# Side-chain replacements in a nanobody designed against a TPR_REGION domain-containing protein

The target is a TPR_REGION domain-containing protein from *Haematococcus lacustris*.

Target sequence: MVGETGDEGSSSQASQEEEELPSYEFRFECAKLLLELDESTETAVEVLQSLVEEDDTNPDVWQLLSLALYSGHQYEEALEAIVRGQSLMRRMRVPKADPHWAGFEELAGAVKDAMGQEAAALGEAGIKGTA

Starting nanobody, numbered sequentially along the chain: QVQLQESGGGLVQAGGSLRLSCAASGRTDNIRAYAWFRQTPGKEREFVAAIYLSVDVTLYADSVKGRLTISRGNAKNTVSLQMNVLKPDDTAVYYCAAQQRTGRKPYVYWGQGTQVTVSS

The two are predicted to dock like this:
Amino acid sequence: MVGETGDEGSSSQASQEEEELPSYEFRFECAKLLLELDESTETAVEVLQSLVEEDDTNPDVWQLLSLALYSGHQYEEALEAIVRGQSLMRRMRVPKADPHWAGFEELAGAVKDAMGQEAAALGEAGIKGTA
Amino acid sequence: QVQLQESGGGLVQAGGSLRLSCAASGRTDNIRAYAWFRQTPGKEREFVAAIYLSVDVTLYADSVKGRLTISRGNAKNTVSLQMNVLKPDDTAVYYCAAQQRTGRKPYVYWGQGTQVTVSS
């Protein structure tokens, strides 16, 4: 669709923003690339947070946001995003066989494992100057 | 600026139970997690259990799963470690730790430790 009706980008709602901003889909693909590079995890999180604020009904976006937060060591936020994605899928009555269910569960496990490793490492690194 | 005080240690027979408590005071409003560690003489400090407050997630070392339970204590700013089916290998000084997260680097505060001795 051409952007002829999109000349009003300054006052736009979600549909008009696609003409002025890169599309929702393009921004989602950019977030995937940012995570693959490992150099721009914070930027990927910002993009994905913007996408869920615009439209929070896409399980793929919630799953990628959860992964981005995990990669950035924001473990509590990653767990919250996972719960939101699962809640969305429940409300949509997504079938049990849908791979997003397993994907969220696997990611939650990985996040909890990372939290455990971080906690264990604190005993080794210790704050020697304060204790 | 967080002070931690452990209590509840002591001598117990194998198979018995103890409940440790840790009270935090000072600047406790940004504590992210509480943890228990233990140490025997000549060995490195070993992770036992942690609780992450905002998401209420508990984590355990494999050696203690099913026997030890970390939970919020009855009083505010307290955490407990319920220790069941104790073994002589659980004999150690148990330390409470509190982790603050200030956006960059975690700060960890340590208690003085409480001795747990499990006799065979």

All structures and binding effects described here are computational predictions, and none has been measured experimentally.

## Round 1. Position 59

Aspartate in place of Leu59, in the binder's CDR2, is predicted to be severely damaging relative to the starting design, which serves as the reference until a variant surpasses it. Leu59 rests against target Lys112 and Met115, whereas the variant cannot be placed reliably on the target. Although aspartate could in principle pair with lysine, the result suggests that nonpolar contact with the methionine and the lysine's hydrocarbon stem matters more.

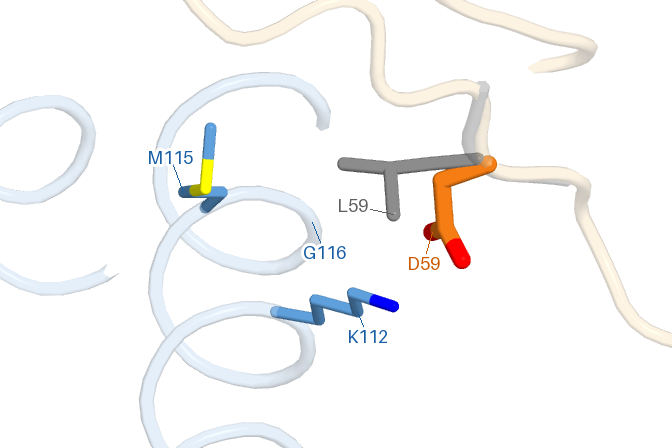
Aspartate (orange) in place of Leu59 (gray), overlaid on the reference pose, with target Lys112, Met115 and Gly116 (blue). Dashes in these pictures mark polar contacts in a single prediction; the text follows the consensus of the predictions, so the two can differ.

## Round 2. Positions 54 and 99

Asparagine in place of Ser54 (CDR2), with leucine in place of Gln99 (CDR3), is computed to be unfavorable. In the reference, Ser54 grazes target Glu76 and Gln99 lies against target Leu122. Leucine might seem a natural partner for Leu122, but the variant has no dependable binding geometry, and either replacement could be responsible.

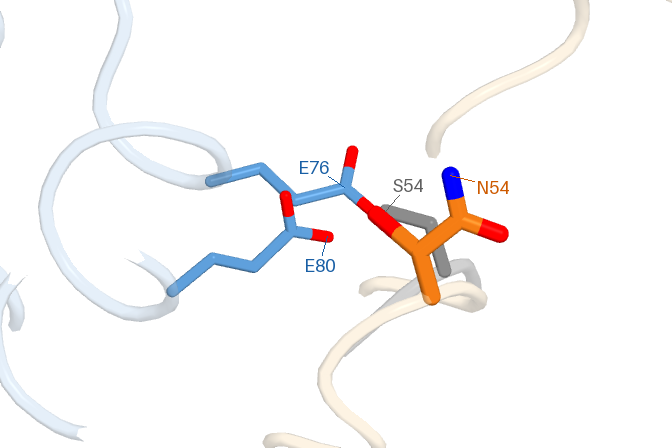
Asparagine in place of Ser54, with target Glu76 and Glu80.

## Round 3. Positions 55 and 108

The variant with arginine in place of Val55 (CDR2) and phenylalanine in place of Val108 (CDR3) is far inferior by the score. Val55 ordinarily meets target Glu76 and Leu79, and Val108 meets target Leu122. Both new side chains are much larger and may crowd these sites, although the modelled complex is too uncertain to show this.

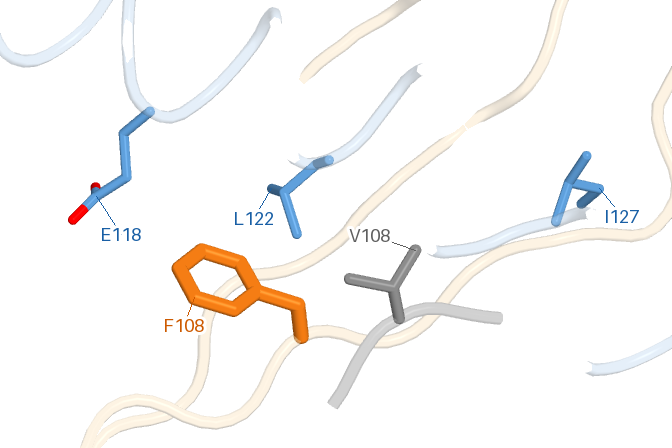
Phenylalanine in place of Val108, with target Glu118, Leu122 and Ile127.

## Round 4. Position 32

Lysine in place of Arg32, in CDR1, is predicted to be damaging. Arg32 forms salt bridges with target Glu76 and Glu118. Lysine retains the charge yet yields no trustworthy complex, perhaps because its compact amine cannot span the glutamates as arginine's broad guanidinium group does.

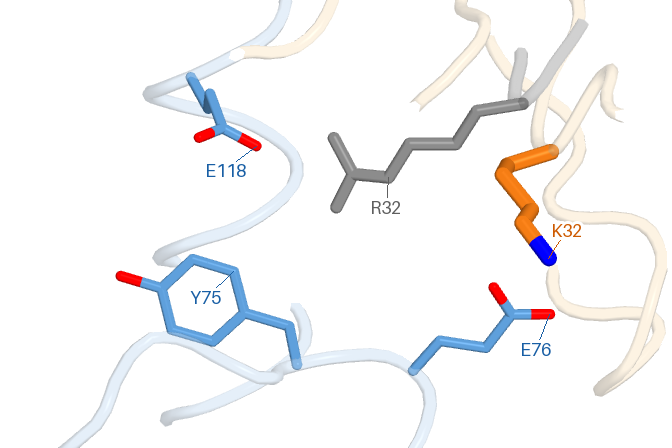
Lysine in place of Arg32, with target Tyr75, Glu76 and Glu118.

## Round 5. Positions 104 and 105

Glycine in place of Arg104 and isoleucine in place of Lys105, both in CDR3, are together computed to be highly favorable, and this variant becomes the reference. Neither original residue engages the target consistently. Gly104 also stays free, and Ile105 only brushes target Ile127.

The clearer gains lie elsewhere: binder Tyr52 adds a hydrogen bond to target Glu118 and contact with Ala119, while binder Tyr107 settles against target Ile127. Removing two long, charged side chains may let the loop sit differently, but their separate contributions are unknown.

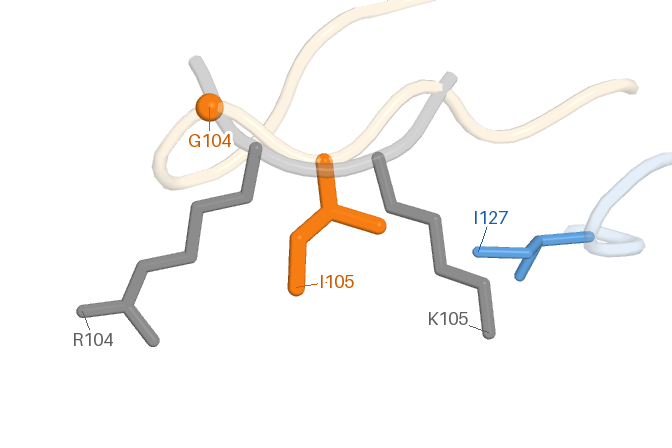
Glycine in place of Arg104 and isoleucine in place of Lys105, with target Ile127.

## Round 6. Positions 106 and 108

Tryptophan in place of Pro106, with leucine in place of Val108, is predicted to be strongly damaging. In the reference CDR3, Pro106 lightly contacts target Ile127, while Val108 leans on target Leu122 and makes backbone-to-backbone hydrogen bonds with target Ile127 and Gly129. The variant's placement is unresolved. Added bulk or the loss of proline's rigidity could disturb this backbone pairing.

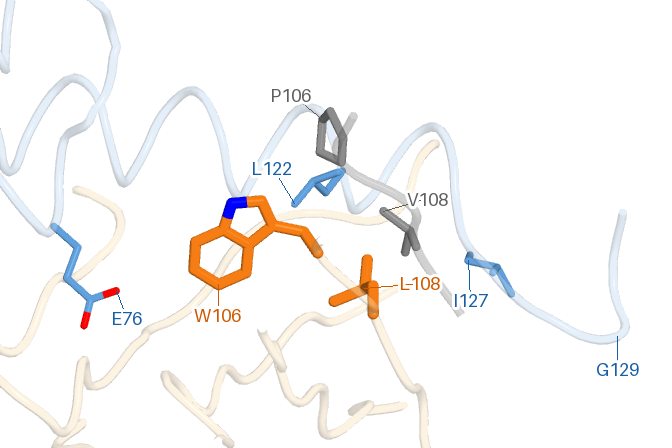
Tryptophan in place of Pro106 and leucine in place of Val108, with target Glu76, Leu122, Ile127 and Gly129.

## Round 7. Positions 55 and 107

Combining arginine in place of Val55 with glycine in place of Tyr107 (CDR3) is computed to be very unfavorable. In the reference, Val55 contacts target Glu76 and Glu80, and Tyr107 covers target Ile127 and Gly129. Despite the acidic neighbors available to arginine, no credible complex emerges. Crowding at position 55 and a more flexible CDR3 are both possible causes.

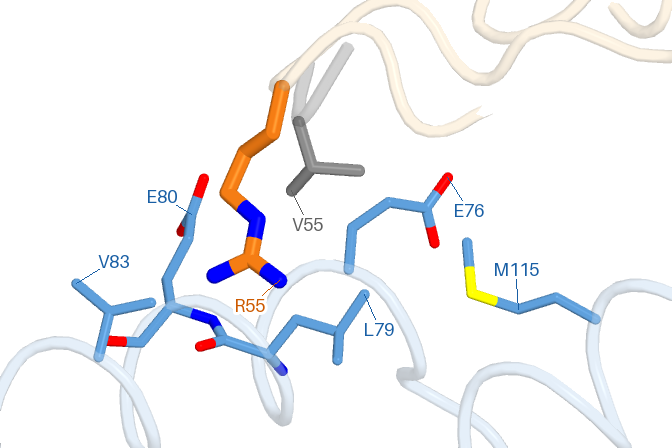
Arginine in place of Val55, overlaid on the reference pose, with target Glu76, Leu79, Glu80, Val83 and Met115.

## Round 8. Position 32

Lysine in place of Arg32, now alongside Gly104 and Ile105, is far inferior to the reference by the score. Arginine's salt bridges to target Glu76 and Glu118 again give way to an uncertain binding mode. The same direction in two backgrounds suggests that positive charge alone is insufficient here.

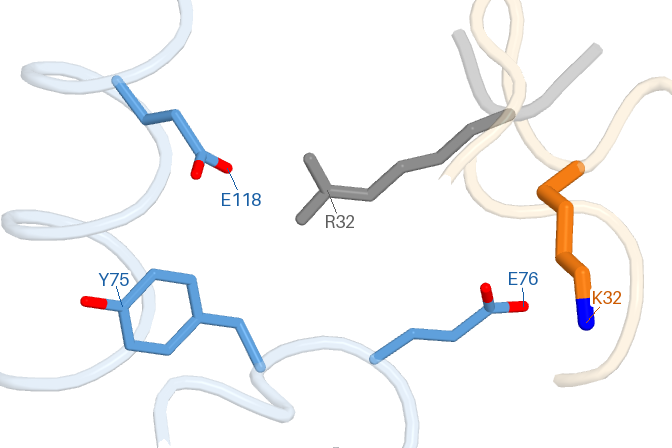
Lysine in place of Arg32, with target Tyr75, Glu76 and Glu118.

## Round 9. Position 57

Isoleucine in place of Val57, in CDR2, is predicted to be severely damaging. Val57 makes only glancing contact with target Leu79, Lys112 and Met115, yet one extra methylene group leaves the binder without a reliable orientation. These light contacts do not explain so large an effect.

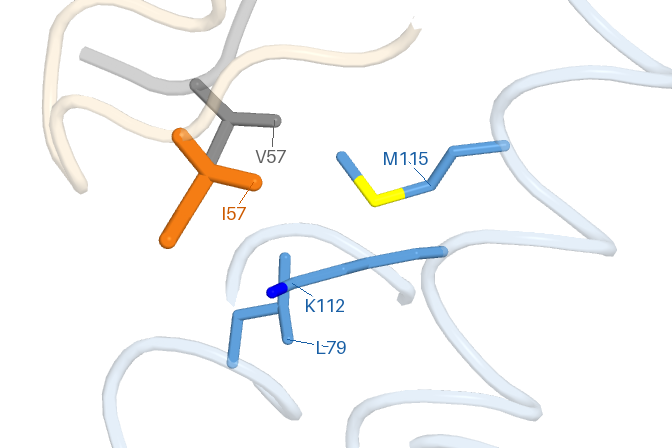
Isoleucine in place of Val57, with target Leu79, Lys112 and Met115.

## Round 10. Position 52

With valine in place of Tyr52, in CDR2, the design is greatly inferior by the score. Tyr52 lies across target Met115 and Ala119 and hydrogen-bonds to Glu118 and the Met115 backbone. Valine has neither the ring's reach nor its hydroxyl, which probably explains why no well-defined complex remains.

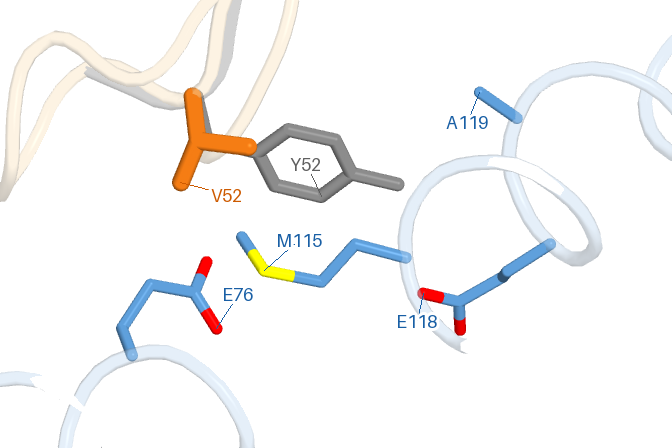
Valine in place of Tyr52, overlaid on the reference pose, with target Glu76, Met115, Glu118 and Ala119.

## Round 11. Positions 57 and 106

Leucine in place of Val57, with lysine in place of Pro106, is computed to be highly unfavorable. Both original contacts are marginal: Val57 with target Leu79, Lys112 and Met115, and Pro106 with target Ile127. The variant's contacts cannot be assigned. Together with round 9, the result hints at a size limit at position 57, although losing the proline may also contribute.

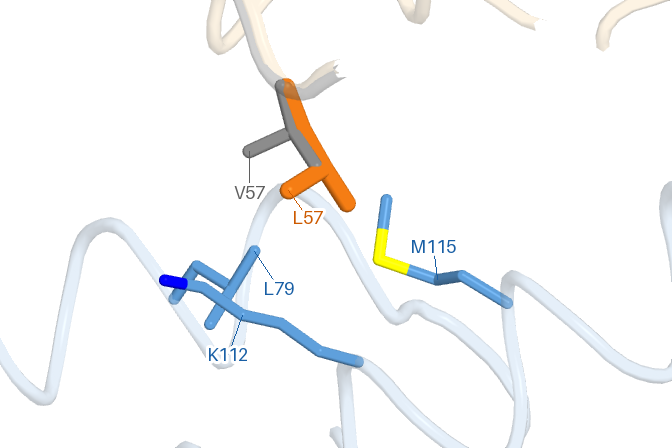
Leucine in place of Val57, overlaid on the reference pose, with target Leu79, Lys112 and Met115.

## Round 12. Position 58

Alanine in place of Thr58, in CDR2, is predicted to be advantageous and is carried into the reference. Neither residue maintains contact with the target, so contacts do not account for the gain. An indirect effect on the flanking binder residues Val57 and Leu59 is one possibility.

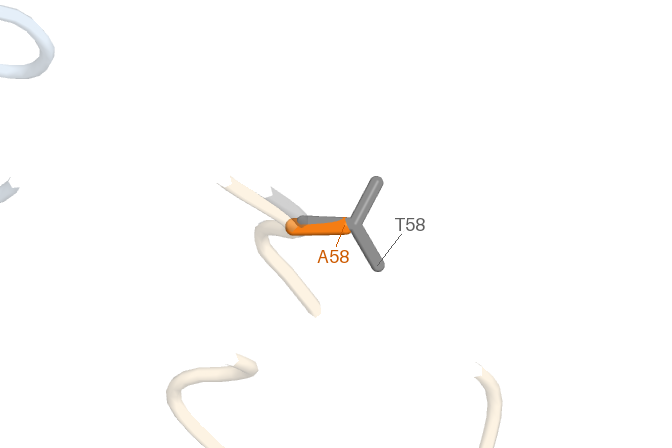
Alanine in place of Thr58, with no target residue near enough to be drawn.

## Round 13. Positions 99 and 108

Tryptophan in place of Gln99 and glutamate in place of Val108 give a design far inferior by the score. Both original residues adjoin target Leu122, and the Val108 backbone pairs with target Ile127 and Gly129. No convincing arrangement is found for the variant. A bulky ring or a charge may be hard to accommodate beside the nonpolar leucine.

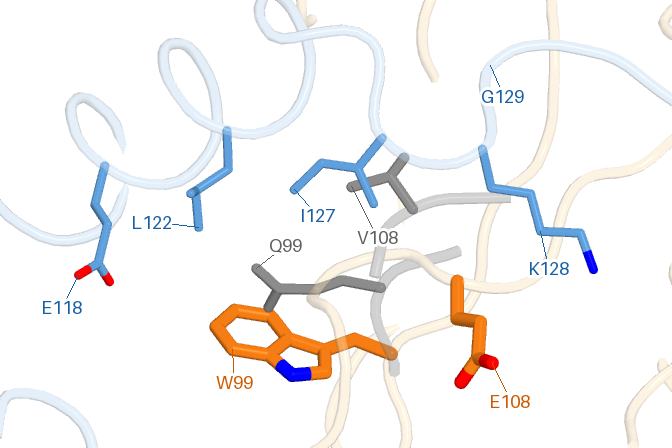
Tryptophan in place of Gln99 and glutamate in place of Val108, with target Glu118, Leu122, Ile127, Lys128 and Gly129.

## Round 14. Positions 32 and 109

Histidine in place of Arg32, with glutamate in place of Tyr109 (CDR3), is predicted to be strongly damaging. In the reference, Arg32 bridges target Glu76 and Glu118, and Tyr109 lies along target Gly129 and Thr130. The variant's interface is indeterminate. Histidine, shorter and mostly neutral, is unlikely to sustain the salt bridges, though removing the tyrosine ring could matter too.

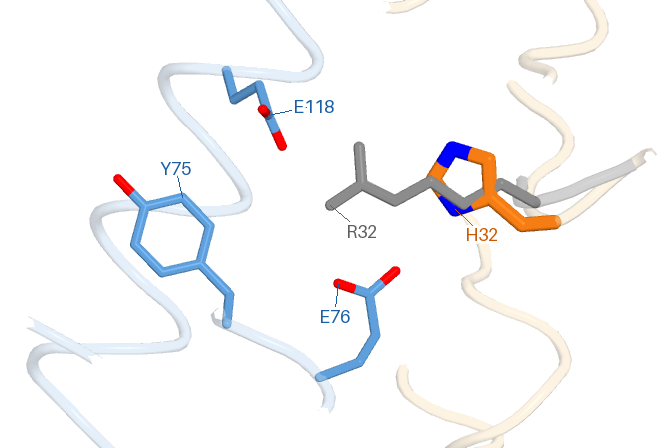
Histidine in place of Arg32, overlaid on the reference pose, with target Tyr75, Glu76 and Glu118.

## Round 15. Positions 55 and 107

Glycine in place of Val55 and valine in place of Tyr107 are jointly computed to be very unfavorable. Val55 sits against target Glu76, Leu79 and Glu80 in the reference, and Tyr107 against target Ile127 and Gly129. With both side chains reduced, the binder cannot be positioned with confidence. Lost contact surface or altered loop conformations may be responsible.

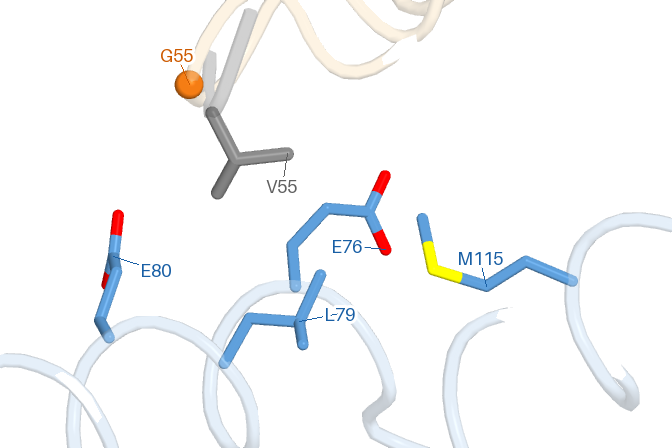
Glycine in place of Val55, overlaid on the reference pose, with target Glu76, Leu79, Glu80 and Met115.

## Round 16. Positions 52 and 109

Proline in place of Tyr52, with tryptophan in place of Tyr109, is far inferior by the score. Tyr52 normally contacts target Met115 and Ala119 and hydrogen-bonds to the Met115 backbone, while Tyr109 contacts target Gly129 and Thr130. The variant has no settled binding mode. Round 10 suggests that losing Tyr52 could suffice, so the tryptophan cannot be judged.

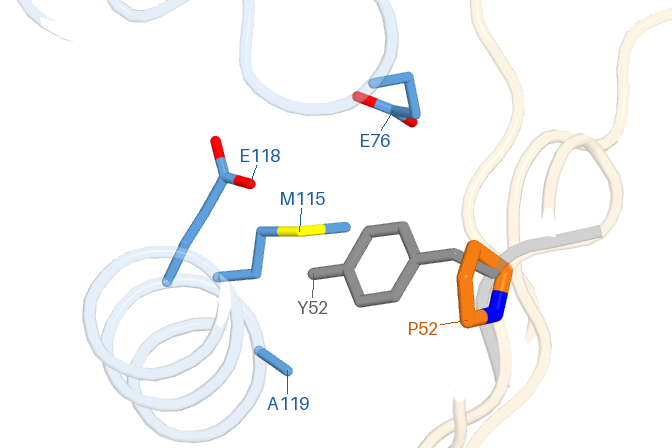
Proline in place of Tyr52, overlaid on the reference pose, with target Glu76, Met115, Glu118 and Ala119.

## Round 17. Positions 103 and 107

Aspartate in place of both Gly103 and Tyr107, in CDR3, is predicted to be tolerated, with essentially no change, and the reference is retained. Position 103 has no lasting target contact before or after. Position 107 exchanges its contacts with target Ile127 and Gly129 for a faint one with Lys128, and binder Val108 loses its backbone hydrogen bond to target Gly129. The Tyr107 ring thus appears dispensable in this setting.

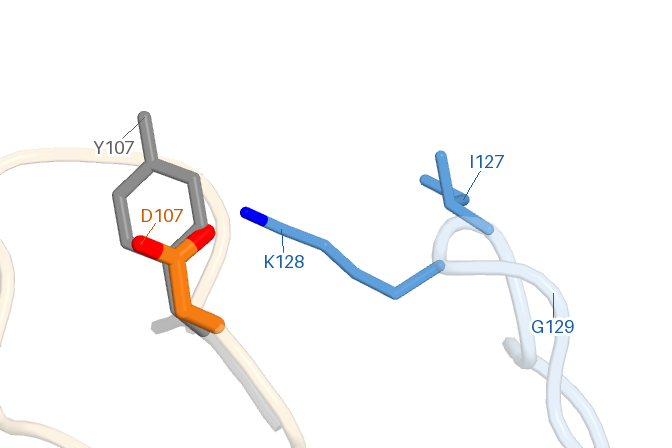
Aspartate in place of Tyr107, with target Ile127, Lys128 and Gly129.

## Round 18. Positions 33 and 107

Isoleucine in place of Ala33 (CDR1), with aspartate in place of Tyr107, is superior by the score, and both replacements enter the reference. Ala33 has no persistent contact, whereas Ile33 just reaches target Glu118 and Leu122. Asp107 forms a salt bridge with target Lys128, replacing the tyrosine's contacts with Ile127 and Gly129.

Binder Tyr52, Val57 and Leu59 gain contacts with target Glu76, Met115 and Gly116, respectively. Binder Val55 loses contact with target Leu79, and binder Val108 loses its backbone bond to target Gly129. The salt bridge plausibly helps, but Asp107 also appears in the neutral round 17, so the gain cannot be assigned to either replacement alone.

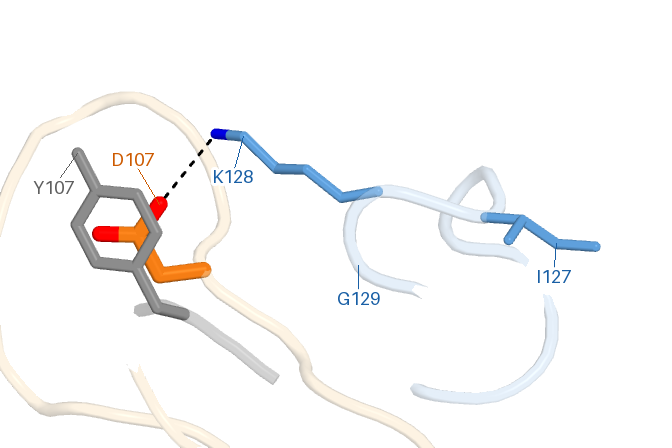
Aspartate in place of Tyr107, with target Ile127, Lys128 and Gly129.

## Resulting design

The round 18 variant is the best overall and is far superior to the starting design by the score. It carries Ile33, Ala58, Gly104, Ile105 and Asp107, and its interface is predicted with confidence.

Final sequence: QVQLQESGGGLVQAGGSLRLSCAASGRTDNIRIYAWFRQTPGKEREFVAAIYLSVDVALYADSVKGRLTISRGNAKNTVSLQMNVLKPDDTAVYYCAAQQRTGGIPDVYWGQGTQVTVSS

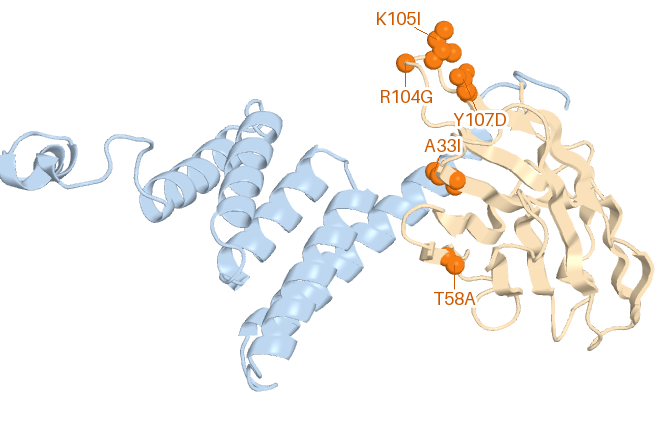
The whole final complex, with the target pale blue, the binder pale orange and side chains that differ from the start as orange spheres.

## What the predictions favor

The predictions favor arginine at binder position 32, spanning target Glu76 and Glu118, and tyrosine at 52, combining ring contact with hydrogen bonds to target Met115 and Glu118. Beside target Lys112 and Met115, they favor a compact valine at 57 and a nonpolar leucine at 59. Single replacements argue against Lys32, Val52, Ile57 and Asp59, so even conservative changes carry risk.

Binder Val55, Gln99 and Val108 also carry the final interface, contacting target Glu76 and Glu80, Leu122, and Ala125, respectively. Keeping them, and avoiding added bulk or charge there, is favored, though only paired replacements support this. The same holds for keeping binder Pro106 and Tyr109. The framework aromatics Phe37, Phe47 and Trp110 cover the target helix from Ala119 to Gly123 but are untested.

The computed gains come from around this core: uncharged glycine and isoleucine together at 104 and 105, a small alanine at 58, and isoleucine at 33 combined with an aspartate at 107 that faces target Lys128.